# A nanobody against a plant proteinase inhibitor

A tryptophan, with its broad indole ring, is the landmark of this site on a proteinase inhibitor from flowering plants. The binder is a nanobody, and both chains are numbered sequentially, without an antibody numbering scheme. Structures and changes in binding are all predictions, with nothing measured.

Target sequence: SRRCPGKNAWPELVGKSGNMAAATVERENRNVHAIVLKEGSAMTKDFRCDRVWVIVNDHGVVTSVPHIT

Starting nanobody: QVQLVESGGGLVQPGGSLRLSCAASGFTDDEYVMAWFRQAPGKEREGVSWLILIIDTPTYVDSVKDRFTISRHNANNTVYLQMNMLKPEDTAIYYCAAIDVFNYREDADSVDYWGQGTQVTVSS

The predicted pose of the binder on its target:
């Protein structure tokens, strides 16, 4: 992306376990920290190039495309 | 409130090009992914391309990769779908869509807001 270096979105991780997805994100872009959150969690409106939210349901399954935000 | 208005559809010969436009308003970049879906006769509405606005990042289904380009013009908040090398299989109603960034899946059930649709017909 023009905004942040490296891979910045992971559509292929929807449906995977949150923990596996977070590990994959951090392996594929060493500049980001992946943070697992449940659906409906309050989130700040700030933007960071070093952060990826991994949104999961009650079973720990990824429900939204992880991306830098 | 989110408003989405498509334009630019029409009749074109195989191998031709069209550019679809979606005038979008009522949100900020950090809230939504913009997308194009299409519905061919007798088929379900299916995703084509997505643009994560905050990071300006496009994705595409394999069948349109290298032929279609999603983009936007920041000054007037218009999202485009440039469609090149059109095939009869691309014939469909094309819909602009907005998807909550935190409920973003590539299926139609994730869409929060739809436009009215614009017809694209690829025929000789």
């Amino acid at each position: 992306s023009r905004r942040c270096p490296g891979k910045n979105a992971w559509p292929e991780l929807v449906g995977k376990s949150g923990n596996m997805a977070a590990a994959t994100v951090e392996r594929e872009n060493r500049n980001v920290h992946a943070i697992v959150l449940k659906e409906g969690s309050a989130m700040t409106k700030d933007f960071r190039c070093d952060r990826v939210w991994v949104i999961v349901n009650d079973h720990g399954v990824v429900t939204s495309v992880p991306h830098i935000t | 409130q989110v408003q989405l208005v498509e334009s630019g559809g029409g009749l074109v010969q195989p191998g031709g090009s069209l550019r679809l436009s979606c005038a979008a308003s009522g949100f900020t970049d950090d809230e939504y992914v913009m997308a194009w879906f299409r519905q061919a006769p007798g088929k379900e509405r299916e995703g084509v391309s997505w643009l994560i606005l905050i990071i300006d990042t496009p994705t595409y289904v394999d069948s349109v990769k290298d032929r279609f380009t999603i983009s936007r013009h920041n000054a007037n908040n218009t999202v485009y779908l440039q469609m090149n090398m059109l095939k009869p299989e691309d014939t469909a109603i094309y819909y602009c869509a907005a998807i909550d960034v935190f409920n973003y899946r590539e299926d139609a059930d994730s869409v929060d807001y739809w436009g009215q649709g614009t017809q694209v017909t690829v025929s000789s």

Each round makes substitutions in the baseline, the best design so far, and is compared with it.

## Around the target's His67

What does I52G do in CDR2? It is predicted to bind far worse. The binder's Ile52 rests against the target's His67, and with glycine no reliable pose emerges. Losing that hydrophobic support while making the backbone more flexible probably unsettles the loop.

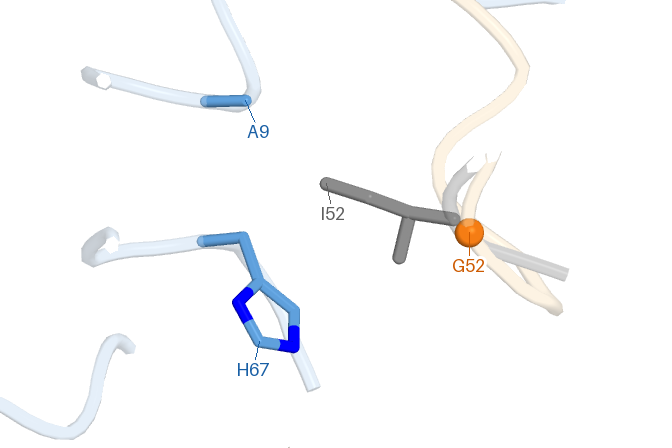
I52G near target Ala9 and His67, overlaid on the earlier pose, with the old side chain gray, the new residue orange and target residues blue. In every panel, a dashed line is a polar contact in that particular model; the text goes by what most predictions agree on, which may be fewer bonds.

How does V101F fare in CDR3? Predicted binding is about the same, so valine stays. The binder's Val101 makes a backbone hydrogen bond to target Ser64, whereas phenylalanine makes one to His67 and lies against Phe47, His67 and Thr69. The neighbouring Phe102, however, leaves the target's Trp53 and Ile55 for Lys45 and Thr69, so gains and losses may cancel.

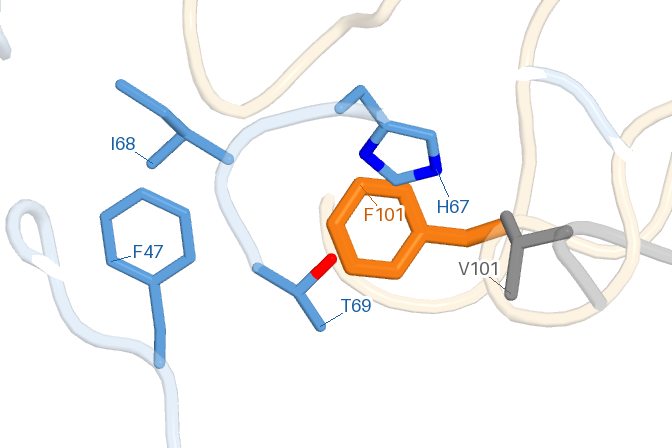
V101F with target Phe47, His67, Ile68 and Thr69.

## Along the target's Ser64 and Val65

What follows from Y104M in CDR3? Predicted binding hardly changes, and the baseline stands. Like tyrosine, methionine packs against target Val65 while its backbone hydrogen-bonds to Ser64 and Val65. Binder residues 102 and 103 add backbone bonds to Ser64 without evident benefit. The aromatic ring seems dispensable.

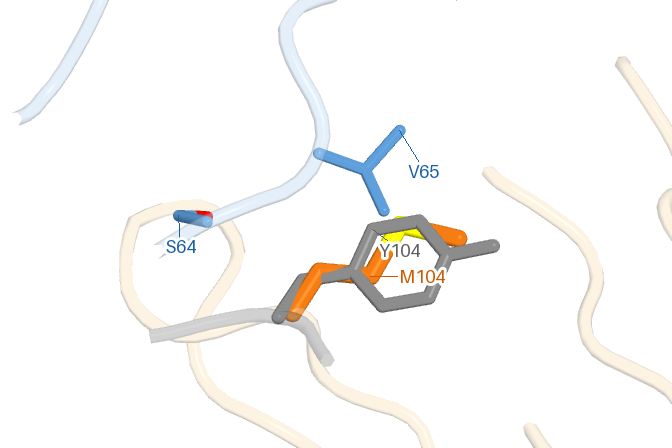
Y104M with target Ser64 and Val65.

And Y104G? This variant is predicted to bind far worse and has no dependable pose. Glycine could in principle make the same backbone bonds, so the result suggests that a side chain is needed to cover target Val65 or hold the backbone in shape.

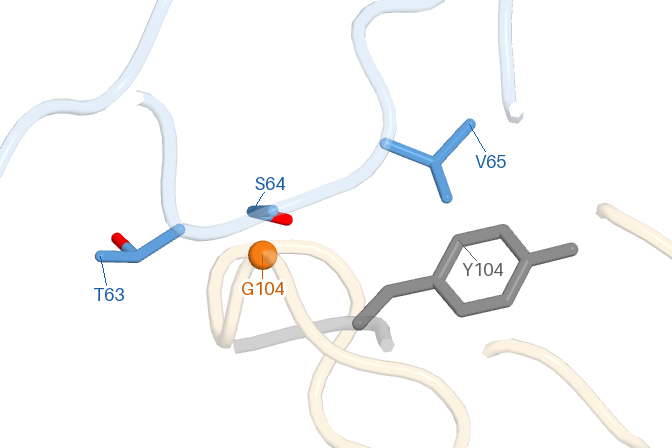
Y104G overlaid on the earlier pose, with target Thr63, Ser64 and Val65.

What happens with D30Q/V101Y, in CDR1 and CDR3? The pair is predicted to bind far worse. In the baseline, the binder's Asp30 grazes target Lys45 and Val101 bonds to Ser64. The variant cannot be placed with confidence, and this round cannot divide the effect between a lost charge and an added ring.

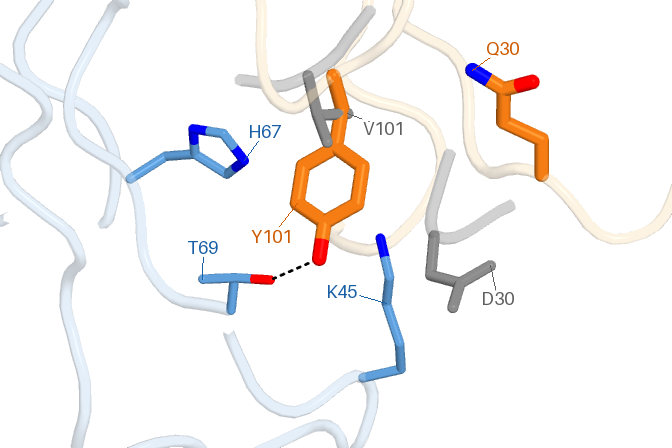
D30Q/V101Y with target Lys45, His67 and Thr69.

How does Y104V compare? It is predicted to bind better and becomes the baseline. Valine keeps the packing on target Val65 and the backbone bonds to Ser64 and Val65. The binder's Phe102 and Asn103 gain backbone bonds to Ser64, though Phe102 loses touch with target Ile55. Methionine brought those same bonds, so they cannot be the whole explanation. Valine's branched side chain favors an extended backbone, which may suit this pairing.

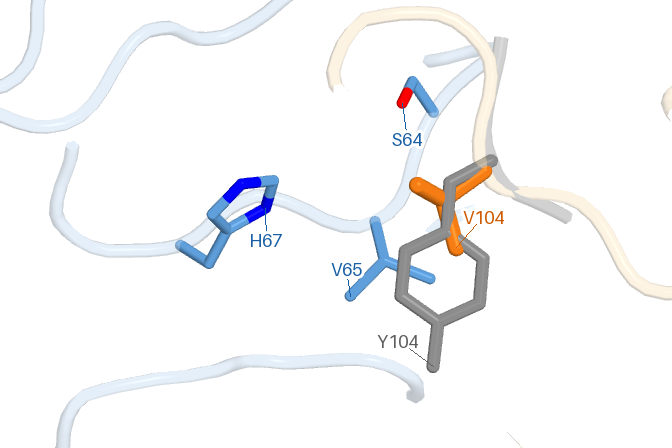
Y104V with target Ser64, Val65 and His67.

What comes of L53T/V104I, in CDR2 and CDR3? Together they are predicted to bind better, and both are carried forward. Binder residue 53 only brushes target Ser1 before and after, and Ile104 repeats valine's contacts. Elsewhere, the binder's Ile55 reaches target His67 while its Arg105 leaves Thr63. Isoleucine keeps the branching and adds a carbon, but neither substitution can be credited alone.

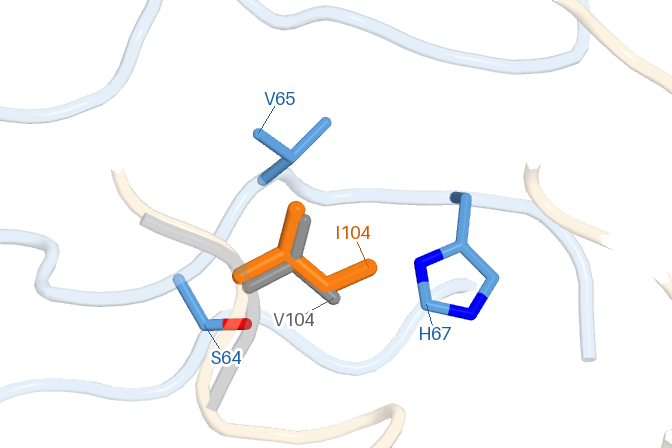
V104I with target Ser64, Val65 and His67.

## The target's Asn8 and C-terminal tail

What is the effect of T57I in CDR2? Predicted binding is far worse, with no trustworthy pose. The binder's Thr57 both packs against target Asn8 and hydrogen-bonds to it. Isoleucine is similarly branched but lacks the hydroxyl, so it probably leaves the asparagine's amide without a partner.

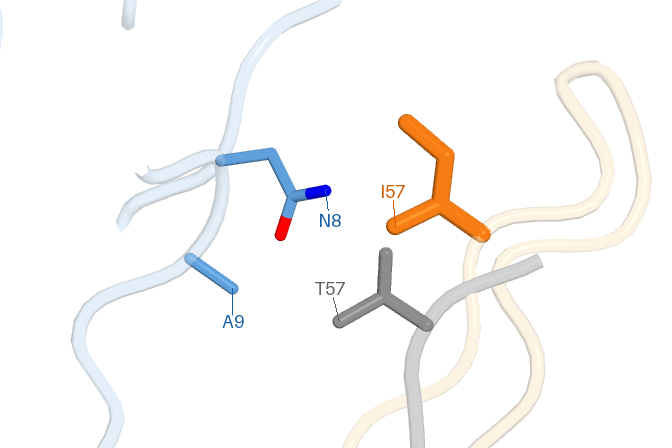
T57I with target Asn8 and Ala9.

Where does V101Q lead? The design is predicted to bind better and takes over as the baseline. By now the binder's Val101 makes only glancing contact with target Ser64 and His67. Glutamine packs against His67 and hydrogen-bonds to both His67 and the terminal Thr69. Its reach and amide tip appear well matched to these polar residues.

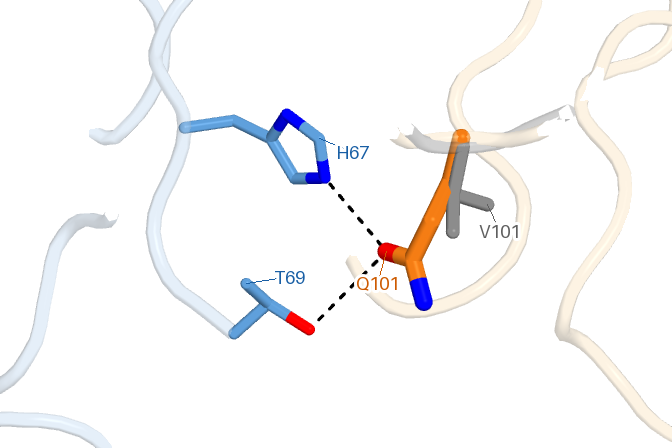
V101Q with target His67 and Thr69.

## The target's Trp53 patch and the edges of the site

What does F102V do in CDR3? It is predicted to bind far worse. The binder's Phe102 spans the target's Met43, Trp53, Ile55 and Thr69. Valine keeps the backbone bond to Ser64 but packs only against Met43, apparently too short to cover this largely hydrophobic patch.

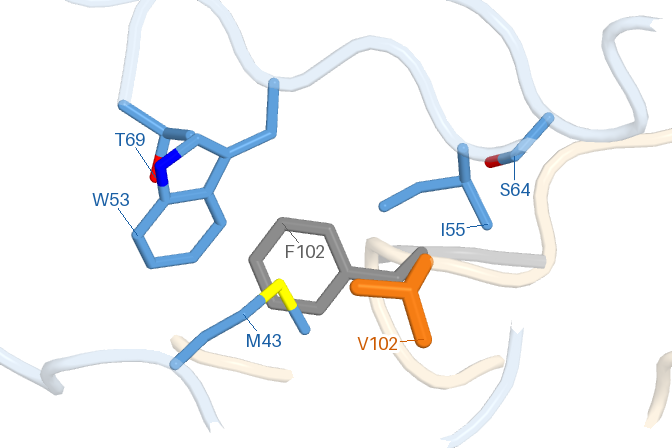
F102V with target Met43, Trp53, Ile55, Ser64 and Thr69.

How about N103Y, next along the loop? The prediction is for far worse binding. Asparagine and tyrosine make the same backbone hydrogen bond to target Ser64, so the contacts do not explain the drop.

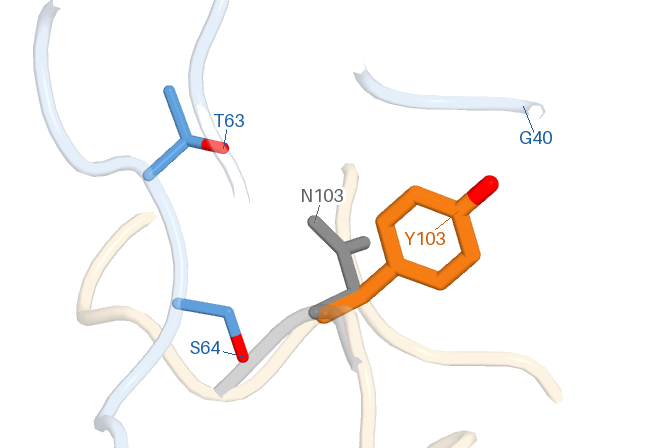
N103Y with target Gly40, Thr63 and Ser64.

What results from D30T/D56F, in CDR1 and CDR2? This combination is predicted to bind far worse. Binder residue 30 has no persistent contact either way. Asp56 sits against target Ser1, whereas phenylalanine only skims Ser1 and Arg2, and the binder's Ile54 loses its backbone bond to Arg2. An acid plausibly suits this positively charged end of the target, though neither substitution is tested alone.

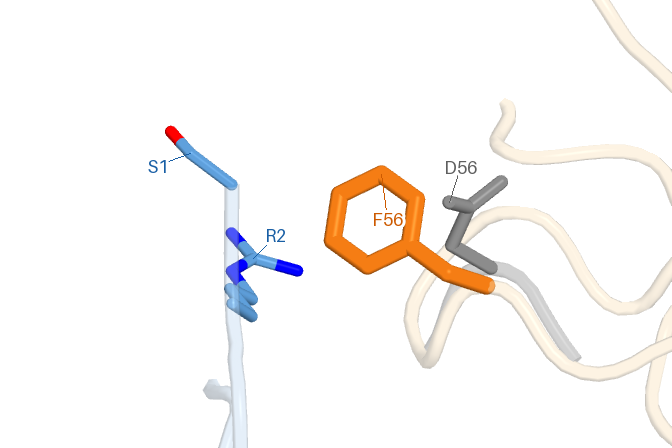
D56F with target Ser1 and Arg2.

How does T53I/F102D turn out? It is predicted to bind worse. Binder residue 53 still just brushes target Ser1. Aspartate at 102 keeps Met43 and the Ser64 backbone bond but gives up the target's Trp53, Ile55 and Thr69. That echoes valine's losses, although the contacts do not show why this pair suffers less, and T53I may play a part.

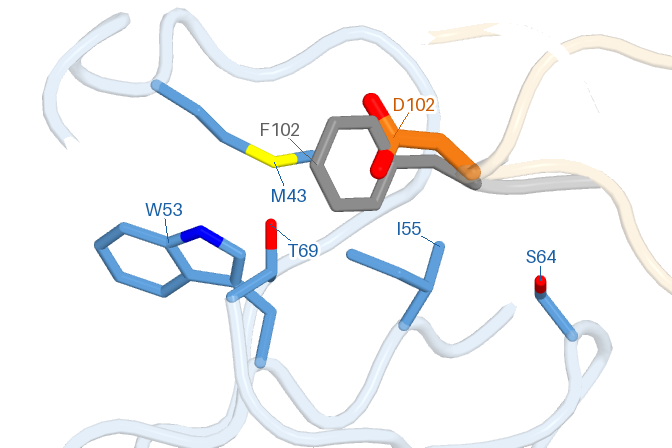
F102D with target Met43, Trp53, Ile55, Ser64 and Thr69.

## The target's stretch from Ser64 to Thr69

What does I52N do in CDR2? Binding is predicted to be far worse, and no convincing pose is found. Asparagine is close to isoleucine in size but polar. Taken with the glycine result, this suggests that target His67 needs a hydrophobic neighbour here.

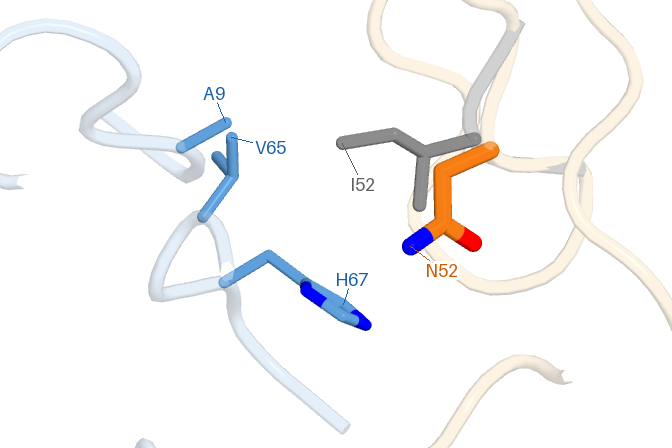
I52N overlaid on the earlier pose, with target Ala9, Val65 and His67.

What about T53L/I104Y, which restores two starting residues? Predicted binding is roughly level, and the baseline is kept. Leu53 makes no lasting contact, and Tyr104 preserves the packing on target Val65 and the backbone bonds. The binder's Gln101 gains a backbone bond to Ser64 and Arg105 meets Val14 and Thr63, while Thr59 leaves Pro11. The earlier gains at 53 and 104 may therefore depend on context, mattering less with Gln101 present.

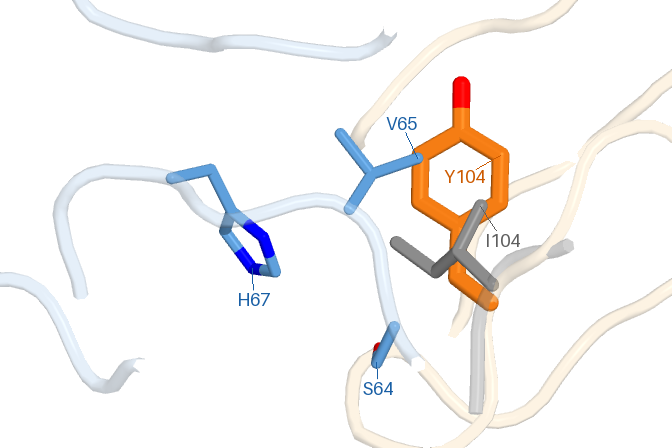
I104Y with target Ser64, Val65 and His67.

And I104H? It is predicted to bind far worse, leaving no credible pose. The binder's Ile104 lies against target Val65 and hydrogen-bonds through its backbone. Since the larger tyrosine fits, bulk is an unlikely cause. Histidine's more polar ring is probably a poor partner for valine.

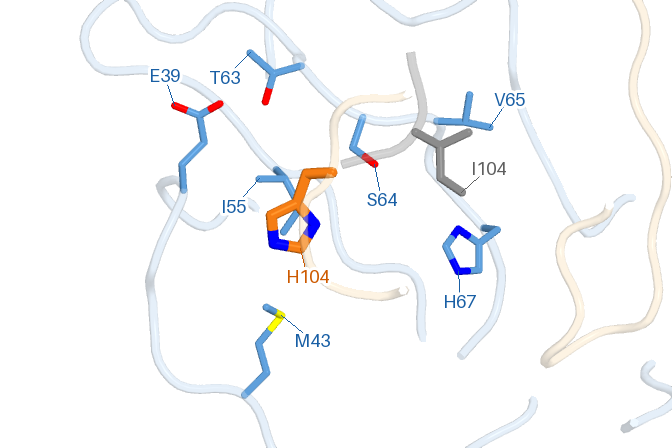
I104H overlaid on the earlier pose, with target Glu39, Met43, Ile55, Thr63, Ser64, Val65 and His67.

What does Q101Y bring? Predicted binding is far worse. Tyrosine lies against target Phe47, His67 and Thr69 and hydrogen-bonds to the backbone of Ile68. Glutamine's bonds to His67 and Thr69 disappear, however, and the binder's Phe102 loses Thr69. As with phenylalanine at 101, a ring adds contact without predicted benefit, perhaps because it disturbs its neighbour.

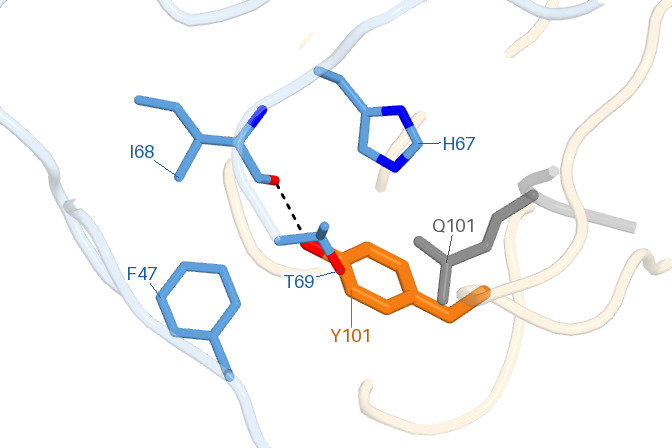
Q101Y with target Phe47, His67, Ile68 and Thr69.

## The whole interface

The best design carries L53T/V101Q/Y104I. It is predicted to bind far better than the starting nanobody, and its interface is modelled with confidence.

Final nanobody: QVQLVESGGGLVQPGGSLRLSCAASGFTDDEYVMAWFRQAPGKEREGVSWLITIIDTPTYVDSVKDRFTISRHNANNTVYLQMNMLKPEDTAIYYCAAIDQFNIREDADSVDYWGQGTQVTVSS

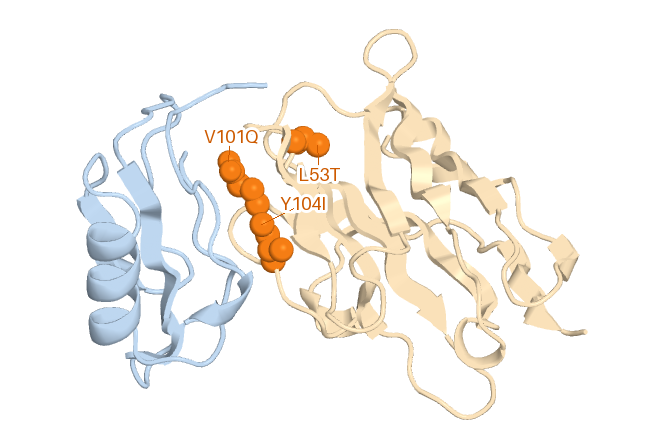
The final complex, with the target pale blue, the binder pale orange and side chains that differ from the start shown as orange spheres.

In CDR3, the predictions favor glutamine at 101 to hydrogen-bond with the target's His67 and Thr69, and phenylalanine at 102 to cover its Met43, Trp53 and Ile55. The backbone from 102 to 104 runs along target Ser64 and Val65, with asparagine preferred to tyrosine at 103. Position 104 suits a hydrophobic side chain against Val65: valine and isoleucine appear in improved designs, and methionine and tyrosine are tolerated.

In CDR2, they favor hydrophobic Ile52 against target His67 and the hydroxyl of Thr57 beside Asn8. The binder's Ile54 and Ile55 pack against target Phe47 but were never varied, and Asp56 by the target's N-terminus seems worth keeping on less direct evidence.

The predictions argue against glycine or asparagine at 52, isoleucine at 57, tyrosine at 101 or 103, a short side chain at 102, and glycine or histidine at 104.